The target is 50S ribosomal protein L9 from Pseudomonas, possibly a single domain of it.

Target sequence: DSRAAQLAELEVTITATAGDEGKLFGSIGTHDIADALTASGVEVQKSEVRLPNGTIRNVGEFDVAVHLHAEVEATVRVVVVAA

Starting nanobody (VHH), numbered sequentially along the chain: QVKLEESGGGSVQAGGSLRLSCAASGHIGRIISWGWFRQVPGKEREGVARIDTSDGETWYADSVRDRFTISQDNAKNTVYLQMNSLKLEDTAIYYCTLDNEGESDPDLGVEVWGQGTQVTVSS

Predicted starting complex, target first:
Amino acid sequence: DSRAAQLAELEVTITATAGDEGKLFGSIGTHDIADALTASGVEVQKSEVRLPNGTIRNVGEFDVAVHLHAEVEATVRVVVVAA
Amino acid sequence: QVKLEESGGGSVQAGGSLRLSCAASGHIGRIISWGWFRQVPGKEREGVARIDTSDGETWYADSVRDRFTISQDNAKNTVYLQMNSLKLEDTAIYYCTLDNEGESDPDLGVEVWGQGTQVTVSS
């Protein structure tokens, strides 16, 4: 899958509002990540994004799995920064 | 599918108080945290307050610290925002939001937002 190769080399940055200690006032979910990846040029549906520990609630760097097919998975680096 | 309904907005004089409520209904799942944001038209939304449901930890924007209090009522699946000592600059549309933990991949990691309630502070 050509998307898998593109995702393996990709890092996306998501800006979010944060309070003290980098805690987000909202959260970054699968749809936010899918939208960021799609905006970067790789079309990804939220159903393909895996967040087994729930939404991202802090600033930081996160490795996120994208399941493109039952046996095809890519990992993308998602960087969440404070606005 | 979770639905959020805000209430308690309205007009109040500066220095006054208002209490916002937000009730969750539908297939709620396990709520991880609740939050409040606000938005002045033409500006970006800003975070106001958040509460973690597991331990009750809260955090606030500096602009509202010591004036606003977020609280939760788990039995009613409801979050509140008590707004005291209101200022003109607190005028905004206030949105509640929650994180829940769905049991299926389509619902996993979804943040849900309410429709918003207007708060207007006048002198």

Everything said here about structures and binding comes from computational prediction, not from measurement.

Design 1, W59S+D99N, is predicted to bind worse than the starting nanobody, which serves as the baseline. It replaces the binder's bulky Trp59 in CDR2 with a small polar residue and removes the charge of Asp99 in CDR3. Neither sequence can be placed reliably on the target, so no contact explains the decline.

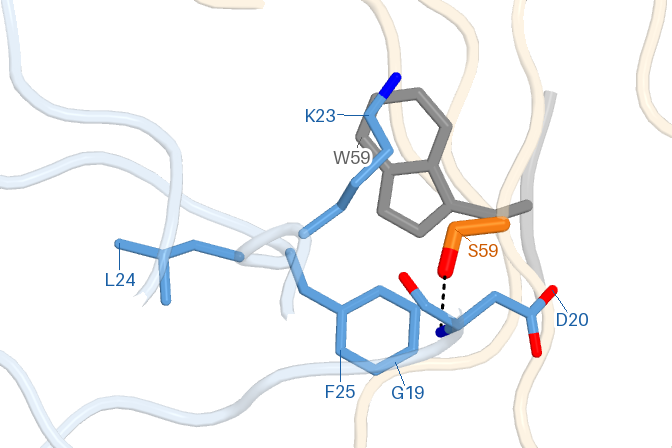
Close-up of W59S with target Gly19, Asp20 and Lys23 to Phe25, showing the old side chain in gray, the new one in orange and the target's residues in blue. Only one of the repeated predictions is pictured each time, with dashes for its possible hydrogen bonds; the text counts only contacts that most of the models share.

Design 2, L108M+G109H, is predicted to be neutral. In CDR3, one hydrophobic side chain replaces another and a flexible glycine gains an imidazole ring. The binding mode remains uncertain, and the baseline is kept.

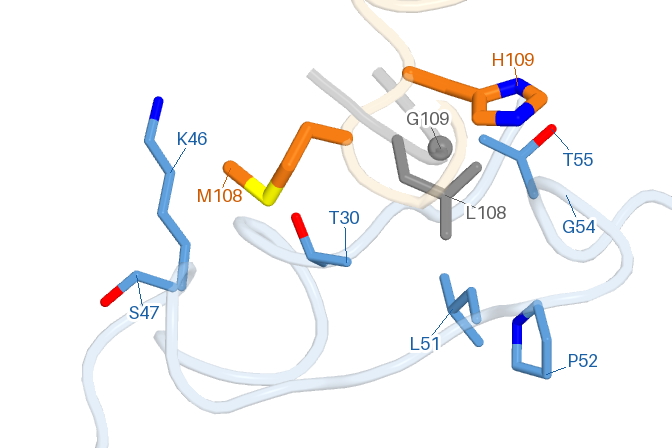
L108M and G109H, with target residues including Thr30, Lys46, Leu51 and Thr55.

Design 3, I32V+S33T+D99W+G109Y, is predicted to be deleterious. It combines conservative substitutions in CDR1 with two large aromatic side chains in CDR3. With no dependable model of the complex before or after, the loss cannot be traced to any of them.

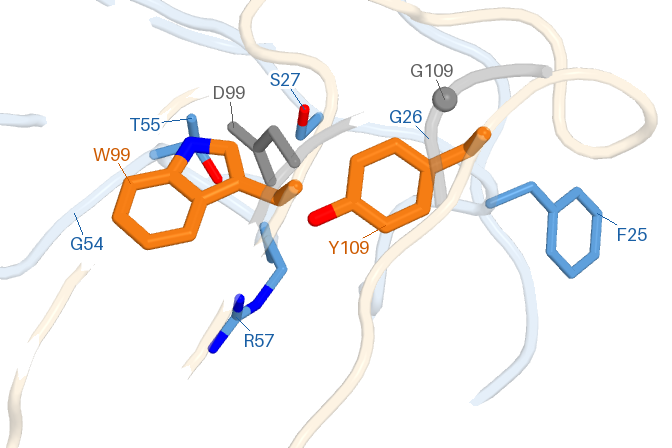
D99W and G109Y with target Phe25 to Ser27, Gly54, Thr55 and Arg57, the old binder being laid onto the new pose.

Design 4, S33R+D99Y+G109Y, is predicted to bind worse. It again places aromatic rings at binder positions 99 and 109, now with a long cationic side chain in CDR1. The added bulk does not settle the nanobody in a definite orientation, and the substitutions are discarded.

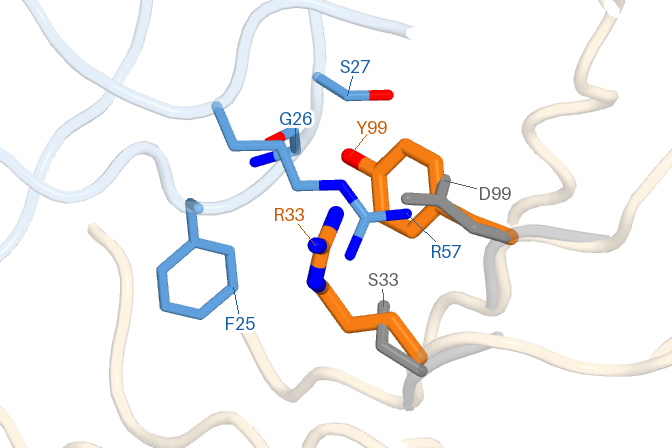
S33R and D99Y with target Phe25 to Ser27 and Arg57, the old binder being laid onto the new pose.

For design 5, I32L+D99V+D105G, predicted binding is essentially unchanged. CDR1 trades isoleucine for its isomer and CDR3 loses two negative charges. The position on the target is still unresolved, so this says little about what these sites need in a formed interface. The starting sequence remains the baseline.

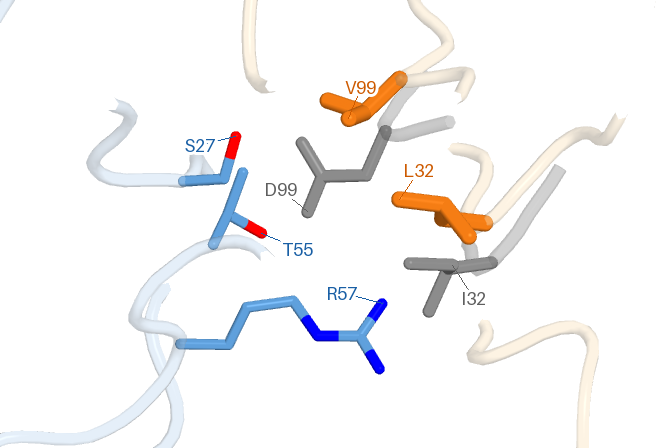
I32L and D99V, with target Ser27, Thr55 and Arg57.

Design 6, W59L+D105S, is predicted to bind better and becomes the baseline. A well-defined complex now emerges. The binder's Leu59 in CDR2 rests against target Gly19, Asp20, Lys23 and Phe25, whereas Ser105 in CDR3 makes no consistent contact. Leucine plausibly suits a patch made of glycine backbone, an aromatic ring and the nonpolar stem of a lysine, which may have been an awkward fit for tryptophan. Removing the charge at position 105 could also contribute, since the two substitutions are made together.

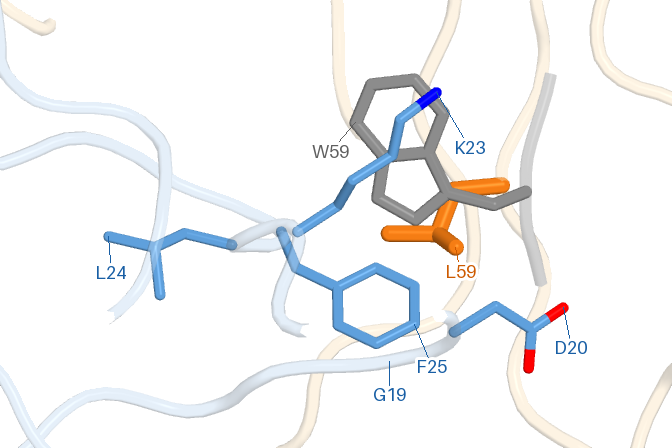
W59L, with target Gly19, Asp20, Lys23, Leu24 and Phe25.

Design 7, S33P+D52Y+E57Q, is predicted to bind much worse. In the baseline, the binder's Ser33 in CDR1 forms a hydrogen bond with target Arg57, and its Glu57 in CDR2 forms a salt bridge with target Lys23. Binder Asp52 has no persistent partner. Proline lacks the hydroxyl and glutamine lacks the charge, so the design probably gives up both polar interactions. It has no reliable binding mode and is set aside.

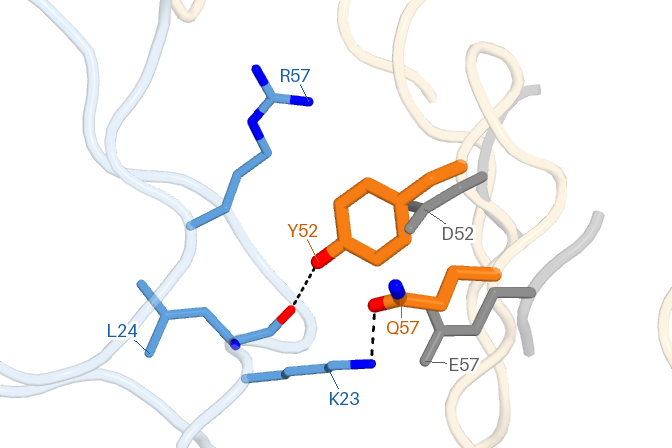
D52Y and E57Q, with target Lys23, Leu24 and Arg57.

With design 8, S33I+L59I+E111L, the nanobody is predicted to bind worse. The baseline's Glu111 in CDR3 lies against target Gly26 and forms a hydrogen bond with the backbone of target Ser27. Hydrophobic residues at binder positions 111 and 33 cannot make the side-chain hydrogen bonds of the originals, and Ile59 branches closer to the backbone than leucine, which may alter its fit against target Phe25. The new complex is too uncertain to distinguish these possibilities.

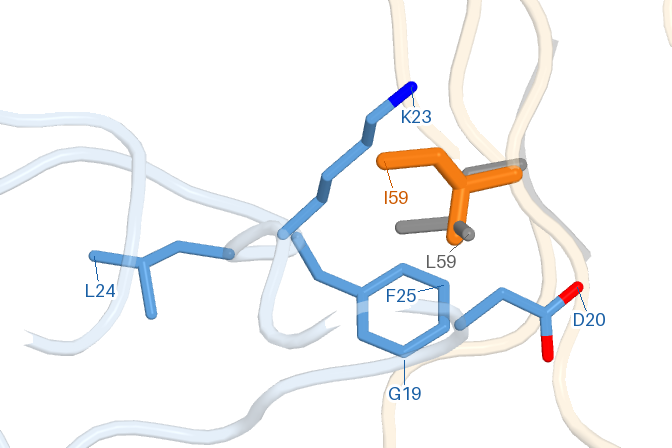
L59I, with target Gly19, Asp20 and Lys23 to Phe25.

Design 9, S33E+R50Y+E111L, is predicted to be strongly deleterious. The baseline's Arg50 in CDR2 donates a hydrogen bond to the backbone of target Leu24 and leans on target Phe25, although it also sits near the like charge of target Arg57. In principle, tyrosine would relieve that repulsion and binder Glu33 could pair with the target arginine. No defined complex is obtained, however, perhaps because the existing interactions of three binder residues are disturbed at once.

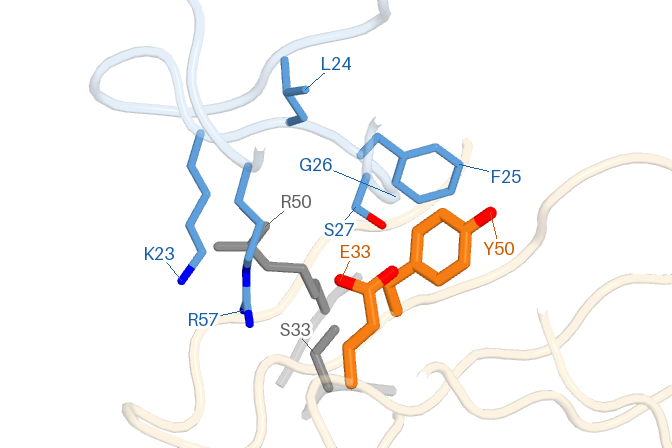
S33E and R50Y, with target Lys23 to Ser27 and Arg57.

Design 10, L59T+D99Y, is predicted to bind worse. In the baseline, binder Asp99 forms a hydrogen bond with target Ser27 and a salt bridge with target Arg57. Tyrosine is uncharged and much larger, while threonine at binder position 59 offers less nonpolar surface than leucine. Either could account for the loss of a clear binding mode.

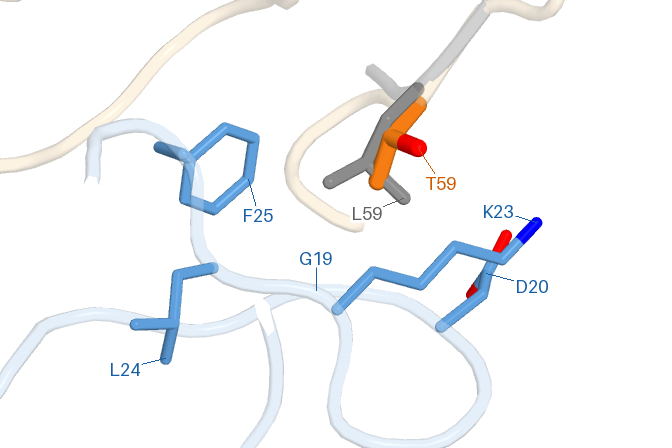
L59T, with target Gly19, Asp20 and Lys23 to Phe25.

For design 11, S33V+R50K+L59Y+P106R, predicted binding is much worse. The binder loses the Ser33 hydroxyl, and Lys50 keeps the positive charge without arginine's flat guanidinium group. Tyr59 returns an aromatic ring to the leucine site, and arginine replaces Pro106, a CDR3 residue that only grazes target Pro52 and Gly54. The variant cannot be positioned with confidence, leaving the contribution of each substitution unknown.

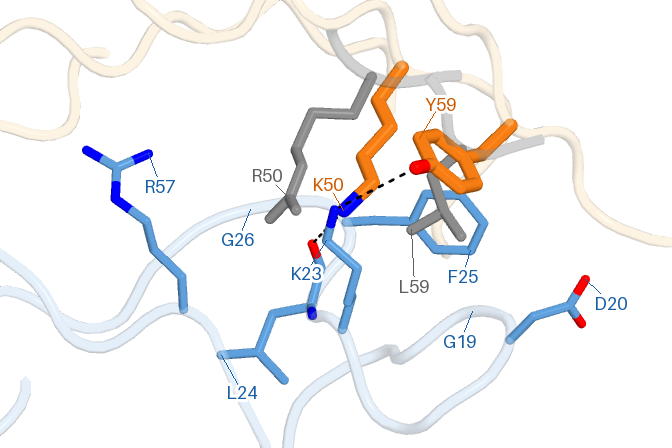
R50K and L59Y, with target Gly19, Asp20, Lys23 to Gly26 and Arg57.

Design 12, R50V+D99A, is predicted to be deleterious. Both charged binder residues become short and nonpolar, so they cannot supply the baseline's side-chain hydrogen bonds to target Leu24 and Ser27 or its salt bridge to target Arg57. Valine may also be too short to cover target Phe25. This reading is an inference, because the model no longer settles on a pose.

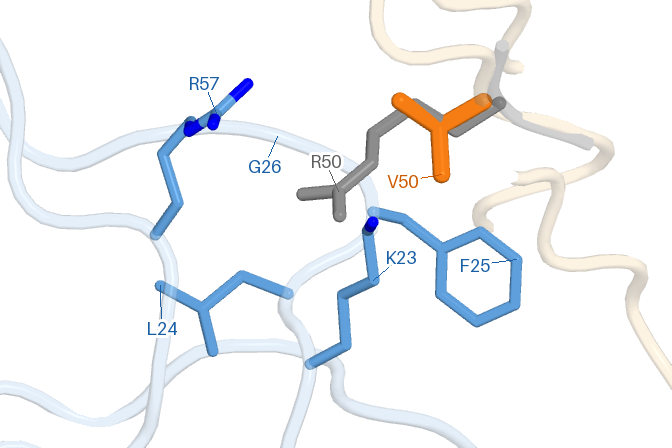
R50V, with target Lys23 to Gly26 and Arg57.

Design 13, L59Y+D99F, is predicted to bind worse, and design 6 stays the baseline. Aromatic rings replace both the binder leucine that packs against target Phe25 and the binder aspartate that engages target Ser27 and Arg57. The resulting complex is poorly defined. As in design 10, positions 59 and 99 change together, so their effects cannot be separated.

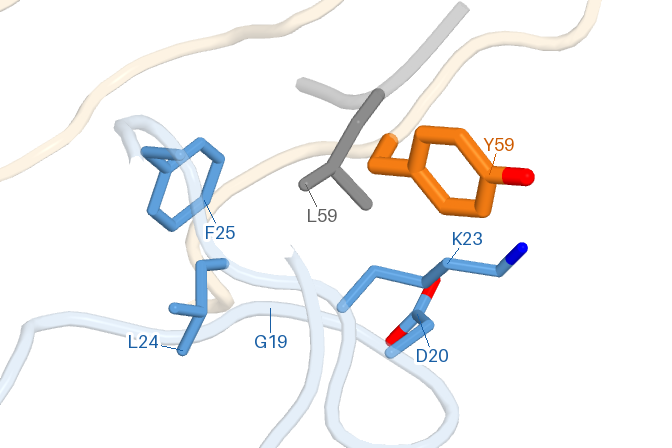
L59Y, with target Gly19, Asp20 and Lys23 to Phe25.

Design 14, D52G+D99P+D107L+E111Y, is predicted to bind far worse. In the baseline, binder Asp107 in CDR3 touches target Leu51 and forms a hydrogen bond with its backbone, a bond that a leucine side chain cannot make. The design removes four carboxylates in all, including those of binder Asp99 and Glu111 beside target Ser27, and Pro99 may also constrain CDR3. No trustworthy binding mode remains.

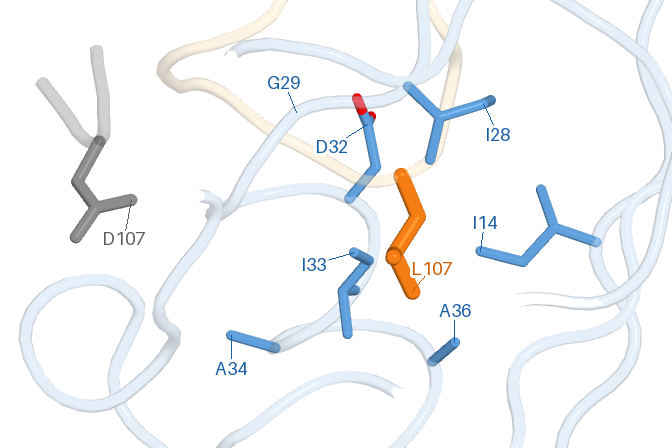
D107L with target residues including Ile28, Gly29, Asp32 and Ile33, the variant being laid onto the earlier design's pose.

Design 15, L108D+G109N+V110Y+E111M, is predicted to be beneficial, and all four CDR3 substitutions are carried into the baseline. Binder positions 108 and 110 have no consistent target contact before or after. Asn109 brushes target Gly54 and Thr55, where glycine had no regular partner. Met111 keeps the packing against target Gly26 but gives up the glutamate's hydrogen bond to the Ser27 backbone, so that bond appears dispensable. These modest contact changes do not explain the gain, which may instead reflect the conformation of the loop.

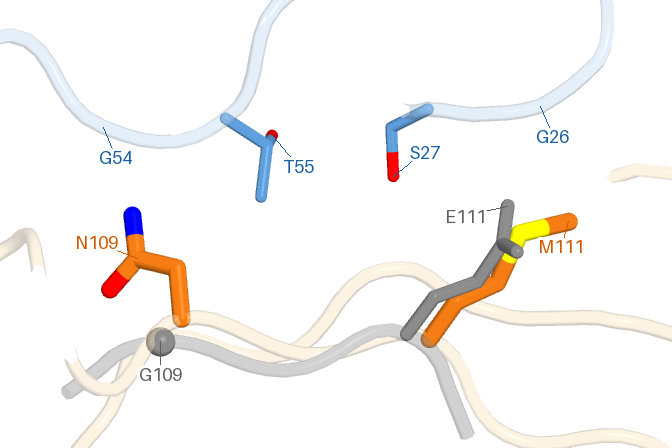
G109N and E111M, with target Gly26, Ser27, Gly54 and Thr55.

Design 16, I32L+R50W+D107S, is predicted to bind better and replaces design 15 as the baseline. Binder Trp50 covers target Phe25 and Gly26. It gives up the arginine's hydrogen bond to the target Leu24 backbone, but also removes the positive charge near target Arg57. A broad indole ring plausibly suits this flat, nonpolar surface, although the tyrosine of design 9 shows that an aromatic residue here is no guarantee. Binder Ser107 preserves the hydrogen bond to the target Leu51 backbone and packs against that residue, where the aspartate packed against target Arg50. Its main chain bonds with that of target Thr30. Binder Leu32 lightly touches target Ser27, Thr55 and Arg57, whereas isoleucine grazed only Arg57.

The nanobody also shifts on the target. Its framework residue Phe37 leaves target Gly26 and gains contact with Thr17. Binder Asp99 loses its salt bridge to target Arg57 but now packs against Gly26 and bonds to the Ser27 backbone, and binder Ser33 loses its hydrogen bond to target Arg57. The predicted gain belongs to the three substitutions and this rearrangement together.

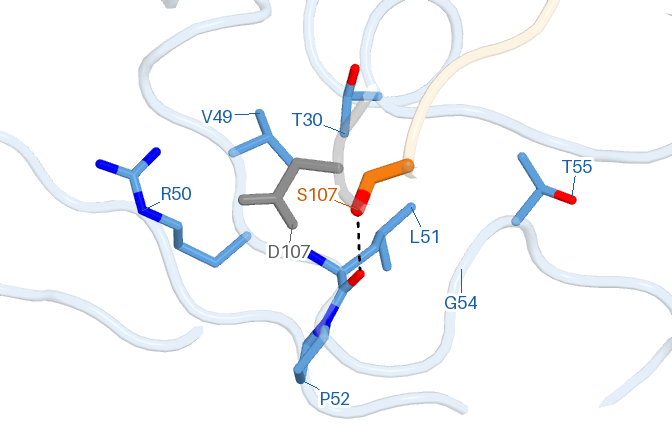
D107S, with target residues including Thr30, Arg50, Leu51 and Pro52.

Design 17, E57D+S105D+P106R, is predicted to be neutral, and the baseline is retained. The shorter binder Asp57 still forms the salt bridge with target Lys23. Binder Asp105 adds a hydrogen bond to target Thr30, where serine had no steady contact, and Arg106 grazes only target Gly54, where proline also reached Thr55. Elsewhere, binder Met111 loses contact with target Gly26. These small gains and losses may cancel.

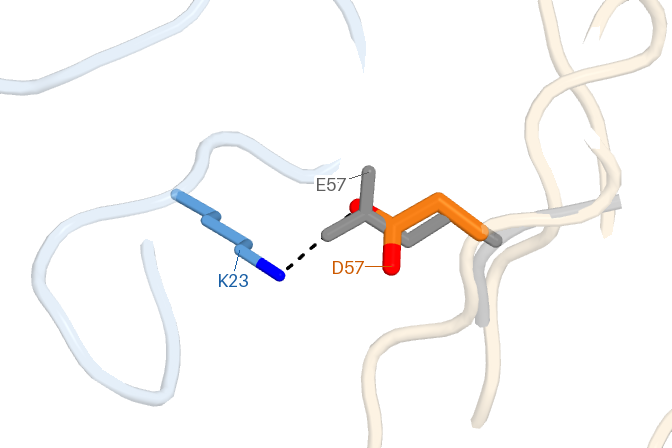
E57D, with target Lys23.

Design 18, E57D+G102D, is predicted to bind about as well as the baseline and is not adopted. The salt bridge to target Lys23 again survives, suggesting that the charge at binder position 57 matters more than side-chain length. Asp102 in CDR3 just reaches target Lys46, where glycine had no lasting contact, and binder Asp108 gains packing against target Gly29. Neither addition brings a clear predicted benefit.

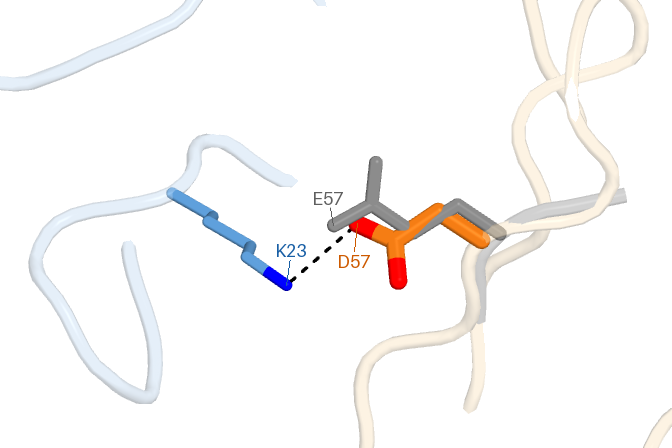
E57D, with target Lys23.

Design 19, S33G+L59F+N109L, is predicted to be strongly deleterious. In the baseline, binder Asn109 forms hydrogen bonds with the backbone of target Ser27 and Gly29 and with the Ser27 side chain, bonds to target His31 through its own backbone, and packs against Thr55. Leu109 merely packs against target Gly54 and Thr55. Nearby, binder Ser107 loses its hydrogen bond to the target Leu51 backbone, and Asp108 loses those to the backbone of target Thr30 and His31. Binder Phe59 exchanges contact with target Gly19 for Leu24, and Gly33 drops the serine's light contact with target Gly26 and Arg57. The collapse of the CDR3 hydrogen-bond network is the likeliest cause, although N109L is not tested alone.

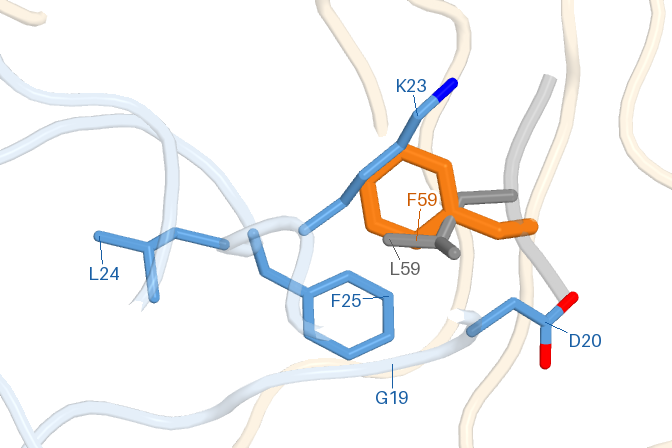
L59F, with target Gly19, Asp20 and Lys23 to Phe25.

The best design overall is design 16, which carries I32L+R50W+W59L+D105S+D107S+L108D+G109N+V110Y+E111M. It is predicted to bind far better than the starting nanobody, and its interface is modelled with confidence.

Final sequence: QVKLEESGGGSVQAGGSLRLSCAASGHIGRILSWGWFRQVPGKEREGVAWIDTSDGETLYADSVRDRFTISQDNAKNTVYLQMNSLKLEDTAIYYCTLDNEGESSPSDNYMVWGQGTQVTVSS

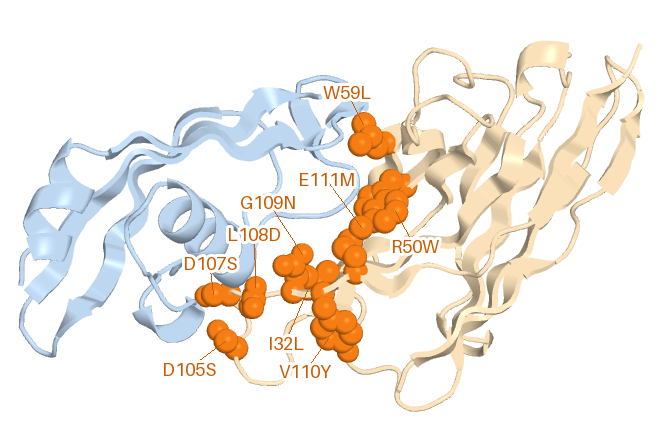
The whole final complex, with the target in pale blue, the binder in pale orange and the side chains that differ from the start as orange spheres.

The predictions favor a binder that covers the nonpolar surface around target Phe25 and Gly26. Binder Trp50 lies over both residues, Phe37 meets Phe25 and Thr17, Met111 meets Gly26, and Leu59 fits among Gly19, Asp20, Lys23 and Phe25. At position 59, leucine is the only residue tried that appears in a design with improved predicted binding.

Along the neighboring stretch from target Ser27 to His31, and at target Leu51, the predictions favor compact polar CDR3 residues that can bond to the backbone. Binder Asp99 and Asn109 engage Ser27, Asn109 also reaches Gly29 and His31, Asp108 engages Thr30 and His31, and Ser107 links Thr30 and Leu51. Complementary charges complete the interface: binder Asp52 pairs with target Arg57, Glu57 with Lys23, Asp108 with Lys46, and framework Arg65 with Asp20. Aspartate appears to serve equally well at binder position 57. One like-charge approach remains, between binder Asp62 and target Asp20, and its removal is untested.

The predictions disfavor hydrophobic or aromatic replacements for binder Asp99, Ser107 and Asn109 once the interface has formed, as well as aromatic or beta-branched residues at position 59. Every design that replaces binder Ser33 is also predicted to bind worse, although that residue makes only light contact in the final complex. Because all substitutions are made in combination, these preferences are inferences from groups of changes.